Nanobody variants against an ArsR family transcriptional regulator

The target is an ArsR family transcriptional regulator from Alphaproteobacteria.

Target sequence: MDAQSAVSALGALAQEHRLALFRLLVQAGEDGMPAGAIADALGVPNSSLSFHLAQLSKAGLVLQERRHRSIIYRADYGAMNDLLDYLMENCCAGADCGSTPGCAVENPETQPERKSA

Starting nanobody, numbered sequentially along the chain: EVQLVESGGGVVQPGGSLRLSCAASGFTISSYNLYWYRQAAGIERELIASILVDGITVYVDSVKGRFTISRDNSENTMYLQMNSLRAEDTGLYYCTALRIVFRGFRIGPGPRYWGQGTLVTVSS

Folding the sequences together gives this model.
Amino acid sequence: MDAQSAVSALGALAQEHRLALFRLLVQAGEDGMPAGAIADALGVPNSSLSFHLAQLSKAGLVLQERRHRSIIYRADYGAMNDLLDYLMENCCAGADCGSTPGCAVENPETQPERKSA
Amino acid sequence: EVQLVESGGGVVQPGGSLRLSCAASGFTISSYNLYWYRQAAGIERELIASILVDGITVYVDSVKGRFTISRDNSENTMYLQMNSLRAEDTGLYYCTALRIVFRGFRIGPGPRYWGQGTLVTVSS
């Protein structure tokens, strides 16, 4: 990801409804949501939602897929991960800090429950 | 030995009600998004309702106001209350569970489990 793409993604997220919309889709997973369900969950009008979805899609943050009679929207995890990678690339001098607490985000399933031998 | 088992399907007249249950075993539902899908004959299965880990509920337009998804983490069970049933609600109803995981600071899909389905028939 380059700086121009990162600015586009951040610009698309820099609005209250688009930020809430994107966070909702991230939590909804790959199953996604149709536009009407998104509007209901966020309490926003369908007309303004269509514009916000278009802005997020143009920035590459949201994907749409036709399933049955519905268009389903979902967050593009790859795009989100690329943006996070770009923003974090100089954390700990641009290196993976490994177990350094200030830069690492642990997955609960990968946290050690047991002592190593 | 992870299982999701749906129950509560059956035959009902238009305007009637049913309550579907989805009981989980081999894992705890508290860290999972839970969903109901339905599949009518000759059609791909469609998402109809979701309840996310944080309790946010999501409905497609065709069921909004008629169906209510809920979860009971203490019983390790999800429910779908279906009211004002219509003929187009006929189909096989599946529950599914998905955990969203972080590996470091990266996000992605984790374990996904499906039930085998319970049949709902709405006919006069």

All structures and effects on binding described here are computed predictions, not measurements.

1. For glycine in place of Arg112, in the binder's CDR3 loop, predicted binding to the target is far lower. The arginine forms salt bridges with Glu30 and Asp31, adjacent acidic residues in a target loop. Glycine has no side chain to pair with them, and the mutant cannot be placed reliably on the target, which suggests that this charge pairing anchors the complex. The starting nanobody remains the parent sequence, the best design so far and the one on which the next mutant is built.

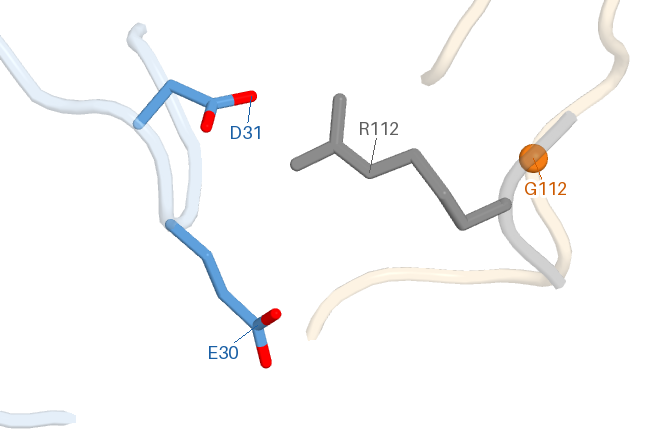
Glycine in place of binder Arg112 near target Glu30 and Asp31, with the old side chain in gray, the new residue in orange and target residues in blue. Here and below, any dashes link polar atoms that lie close in one sampled model; the text follows the consensus of the predictions, so the two can differ.

2. Applied to the parent sequence, valine in place of Phe102 in CDR3 is predicted to be roughly neutral for binding. The phenylalanine only grazes target Asn107, while the smaller valine rests against target Cys103. The aromatic ring seems to contribute little, and the new contact brings no clear gain. Phe102 stays.

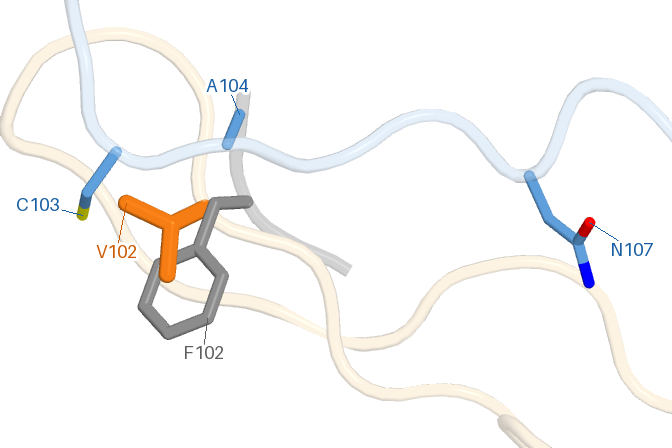
Valine in place of binder Phe102, with target Cys103, Ala104 and Asn107.

3. The mutant with aspartate in place of Tyr59 in CDR2 is expected to bind about as well as the parent sequence. The tyrosine makes marginal contact with target Ala37, and the aspartate sits just as loosely by target Pro34 and Ala37. Elsewhere, binder Glu46 gains a hydrogen bond to target His68. Position 59 appears peripheral enough to accept very different side chains, and the substitution is not kept.

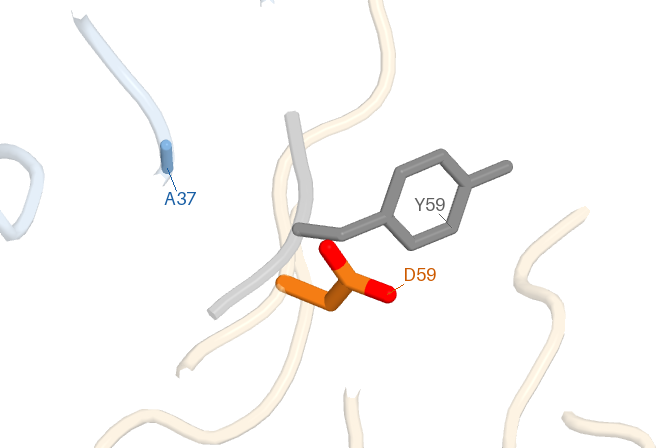
Aspartate in place of binder Tyr59, with target Ala37.

4. With isoleucine in place of Pro109 in CDR3, computed binding is higher. The proline lies against Tyr77, on a target helix. Isoleucine keeps that contact and also reaches target Glu30, so the gain plausibly comes from a larger nonpolar side chain covering more surface between the helix and the acidic loop. Ile109 becomes part of the parent sequence.

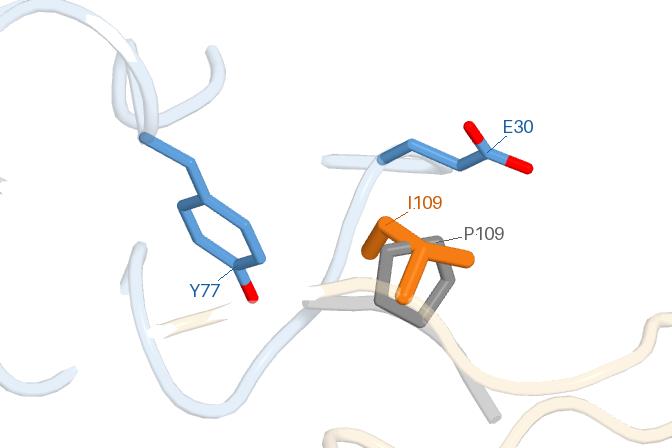
Isoleucine in place of binder Pro109, with target Glu30 and Tyr77.

5. Introduced into the parent sequence, serine in place of Asp54 in CDR2 favors predicted binding. The aspartate hardly engages target Gln27, whereas the serine forms a hydrogen bond with it. A small, neutral hydroxyl probably suits this spot because it can donate or accept a hydrogen bond and is easier to strip of water than a carboxylate. Ser54 is carried forward.

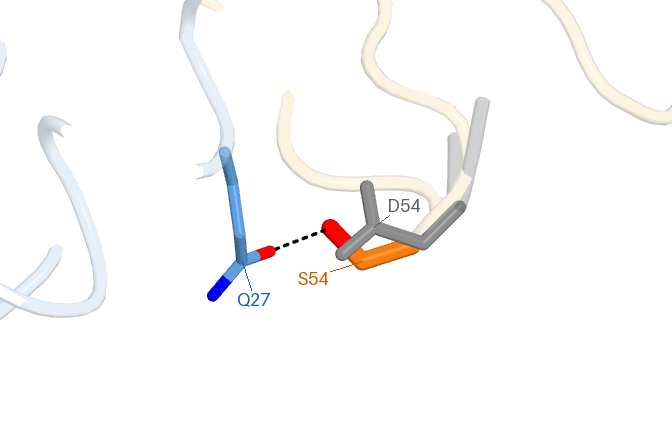
Serine in place of binder Asp54, with target Gln27.

6. As a variant of the parent sequence, the mutant with asparagine in place of Ile107 in CDR3 is modelled as a similarly effective binder. The isoleucine's packing against target Tyr77 is lost, as is that of binder Ile100, but the backbone hydrogen bond from position 107 to target Asn81 survives. That bond needs no particular side chain and may matter more here than the packing. The parent sequence keeps Ile107.

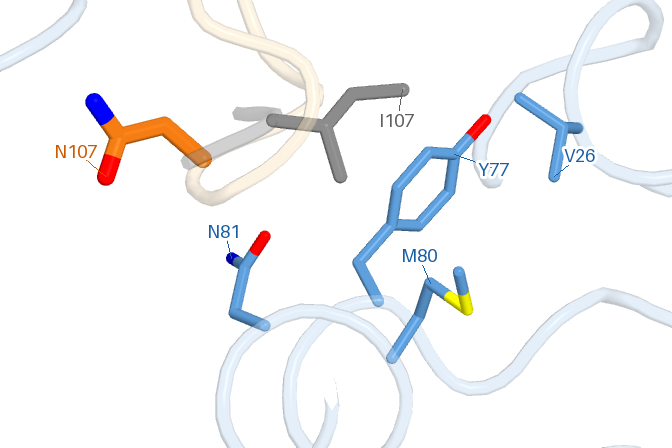
Asparagine in place of binder Ile107, with target Val26, Tyr77, Met80 and Asn81.

7. For serine in place of Arg103 in CDR3, predicted binding holds about steady. Neither residue has a consistent contact with the target. The binder shifts its position, bringing its Glu44 against target His68 and its Ile100 against target Gln27, but the rearrangement yields no clear benefit. Arg103 is retained.

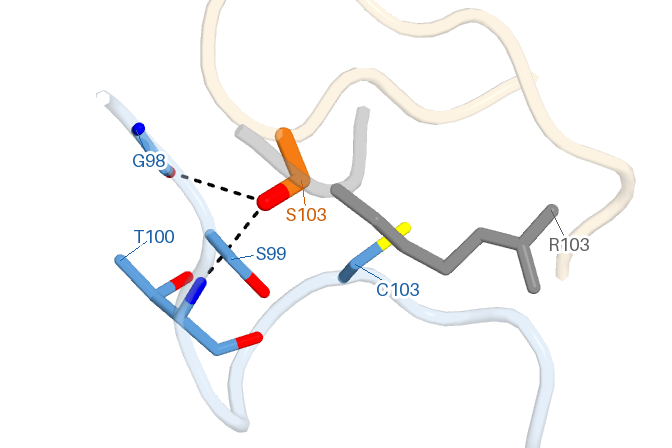
Serine in place of binder Arg103, with the old binder laid onto the new pose and target Gly98, Ser99, Thr100 and Cys103 drawn.

8. Applied to the parent sequence, phenylalanine in place of Tyr35 in CDR1 has little effect on computed binding. Removing the hydroxyl removes a hydrogen bond to the backbone of target Ala28. The ring still lies against target Asp31, and binder Leu98 picks up a contact with target Glu30. Either the hydrogen bond is worth little or the added packing offsets its loss. Tyr35 stays.

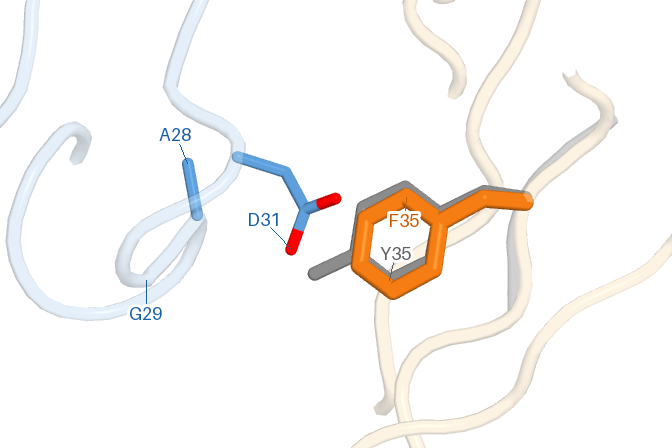
Phenylalanine in place of binder Tyr35, with target Ala28, Gly29 and Asp31.

9. The mutant carrying isoleucine in place of Val58 in CDR2 is predicted to bind about as well as the parent sequence. Both branched, nonpolar side chains sit against target Met33, and in the mutant binder Ile100 also meets target Gln27. Valine seems already large enough for the methionine contact, so the extra carbon adds little. The parent sequence is unchanged.

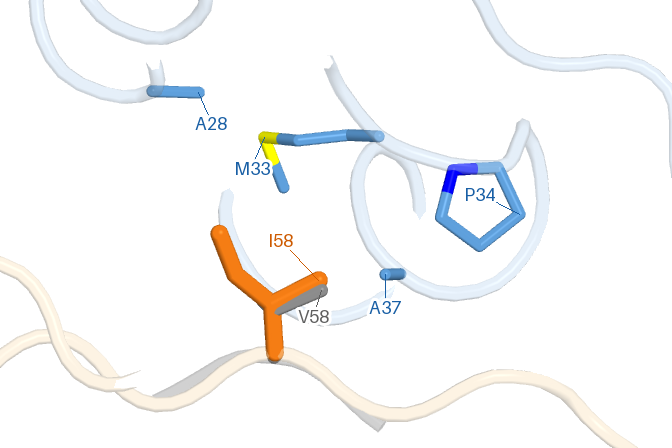
Isoleucine in place of binder Val58, with target Ala28, Met33, Pro34 and Ala37.

10. With valine in place of Gly104 in CDR3, modelled binding is far lower. The glycine has no stable target contact, the valine merely brushes target Cys97, and binder Leu98 gains packing against target Glu30. These contacts do not explain so large a drop. One possibility is that the loop needs a backbone shape that glycine adopts easily and a beta-branched residue resists. Gly104 is kept.

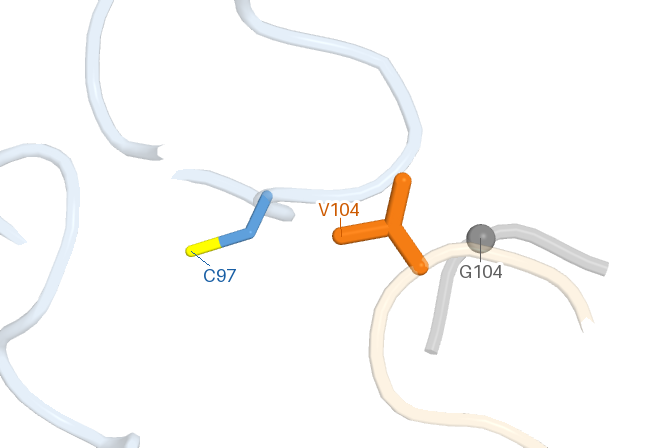
Valine in place of binder Gly104, with the old binder laid onto the new pose and target Cys97 drawn.

11. Introduced into the parent sequence, tryptophan in place of Arg112 strongly disfavors predicted binding. The arginine's salt bridges to target Glu30 and Asp31 cannot form with an uncharged indole, and no dependable bound arrangement emerges. Since a large side chain fares as poorly as glycine, bulk alone does not seem to be what this site needs. Arg112 stays.

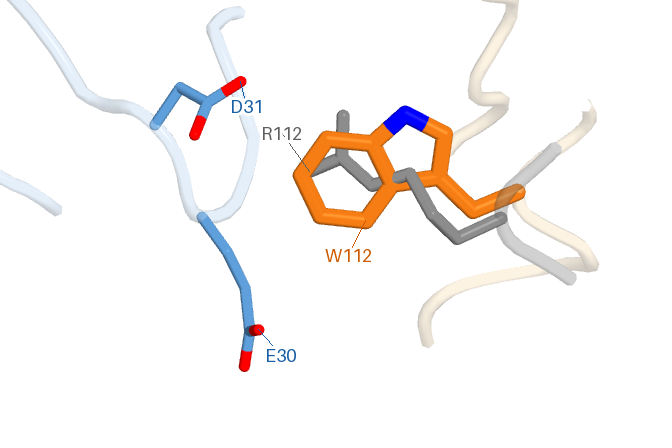
Tryptophan in place of binder Arg112, with target Glu30 and Asp31.

12. As a variant of the parent sequence, the mutant with histidine in place of Arg103 is expected to be a comparable binder. The arginine has no lasting partner on the target, and the histidine only skims target Gly98. Together with the serine result, this suggests that the side chain at position 103 has little role in the interface. The substitution is not carried forward.

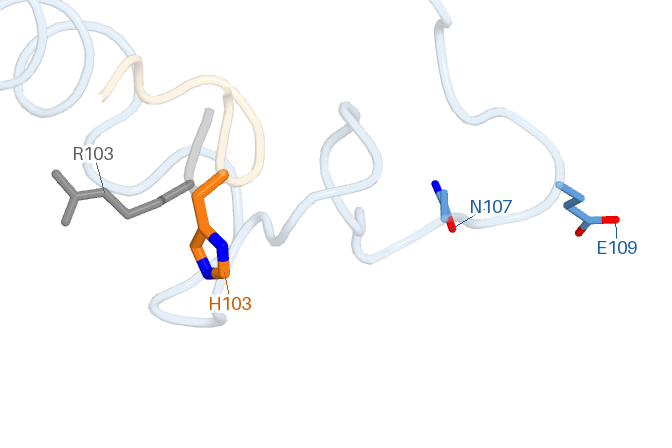
Histidine in place of binder Arg103, with target Asn107 and Glu109.

13. For tyrosine in place of Phe105 in CDR3, predicted binding is higher. In the parent sequence the phenylalanine rests on target Met88. The tyrosine lies against Leu84, Asp85 and Met88 along the target helix and forms a hydrogen bond with Asp85. It likely suits this mixed surface because its ring can cover the leucine and methionine while its hydroxyl offers a partner for the carboxylate. Tyr105 joins the parent sequence.

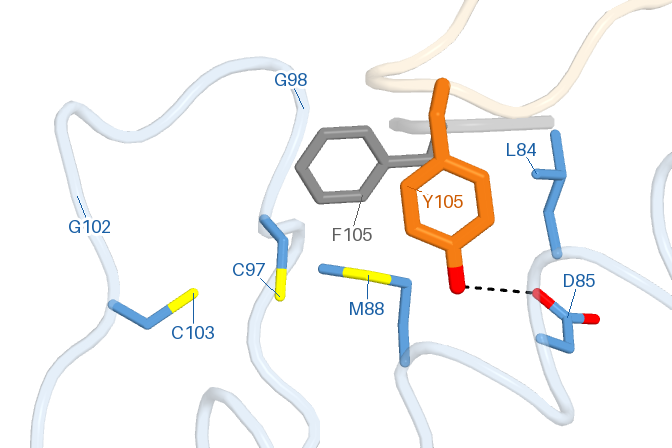
Tyrosine in place of binder Phe105, with target Leu84, Asp85, Met88 and nearby residues including Cys97 and Cys103.

14. Applied to the parent sequence, tyrosine in place of Arg112 sharply reduces computed binding. Where the arginine pairs with target Glu30 and Asp31, the tyrosine leaves the binder without a well-defined position on the target. Its hydroxyl can donate a hydrogen bond, but like glycine and tryptophan it lacks a positive charge, the likeliest reason for their shared result. Arg112 is retained.

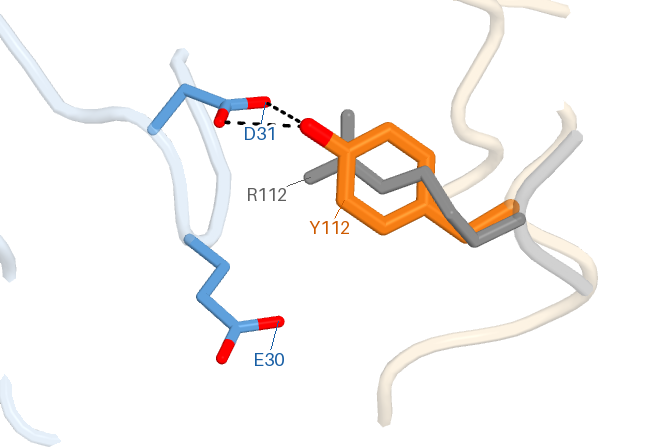
Tyrosine in place of binder Arg112, with target Glu30 and Asp31.

15. The mutant with glycine in place of Arg106 in CDR3 is predicted to be a weaker binder than the parent sequence. The arginine lies along target Asn81 and forms a salt bridge with target Asp85, while glycine keeps only faint contact with target Asn81 and Leu84. Losing both packing and charge pairing probably accounts for the decline, and a floppier loop may add to it. Arg106 stays.

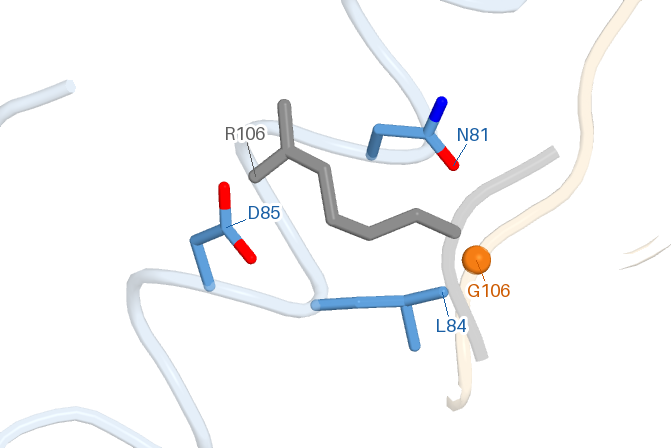
Glycine in place of binder Arg106, with target Asn81, Leu84 and Asp85.

The best design overall carries serine in place of Asp54, tyrosine in place of Phe105 and isoleucine in place of Pro109. Its predicted binding is far better than that of the starting nanobody, although confidence in the modelled interface is only moderate.

Final sequence: EVQLVESGGGVVQPGGSLRLSCAASGFTISSYNLYWYRQAAGIERELIASILVSGITVYVDSVKGRFTISRDNSENTMYLQMNSLRAEDTGLYYCTALRIVFRGYRIGIGPRYWGQGTLVTVSS

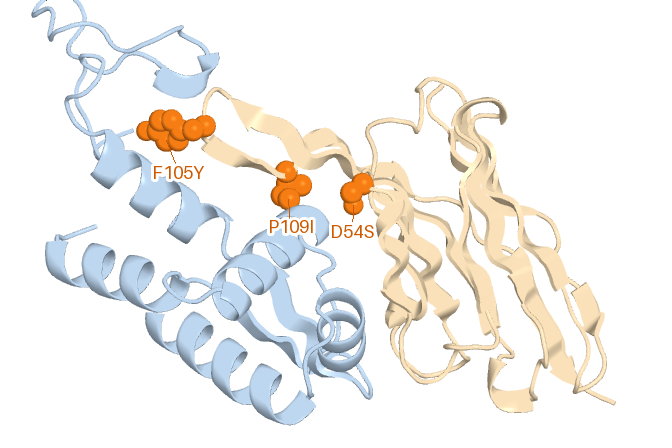
The whole final complex, with the target in pale blue, the binder in pale orange and the side chains that differ from the start as orange spheres.

Against this target, the predictions favor above all an arginine at binder position 112, facing the acidic pair Glu30 and Asp31. Along the target's helical surface from Tyr77 to Met88, they favor a CDR3 that combines packing with polar bonds. Binder Tyr105 supplies an aromatic ring and a hydrogen bond to Asp85, Arg106 supplies a positive charge for the same aspartate, and the branched, nonpolar Ile109 spans target Tyr77 and Glu30. In CDR2, a small neutral hydroxyl at position 54 is preferred to an acid beside target Gln27.

Binder positions 35, 58, 59, 102, 103 and 107 tolerate the substitutions tried without a clear predicted gain, though these leave intact the ring at 35, the nonpolar side chain at 58 and the backbone hydrogen bond at 107. Framework contacts in the final model, including binder Tyr37 with target Asp31, Glu46 with Arg69 and Lys64 with Asp40, are untested. The changes to avoid, according to the predictions, are an uncharged residue at 112, removal of the arginine side chain at 106, and a branched residue such as valine in place of Gly104, which seems to matter even without a steady contact of its own.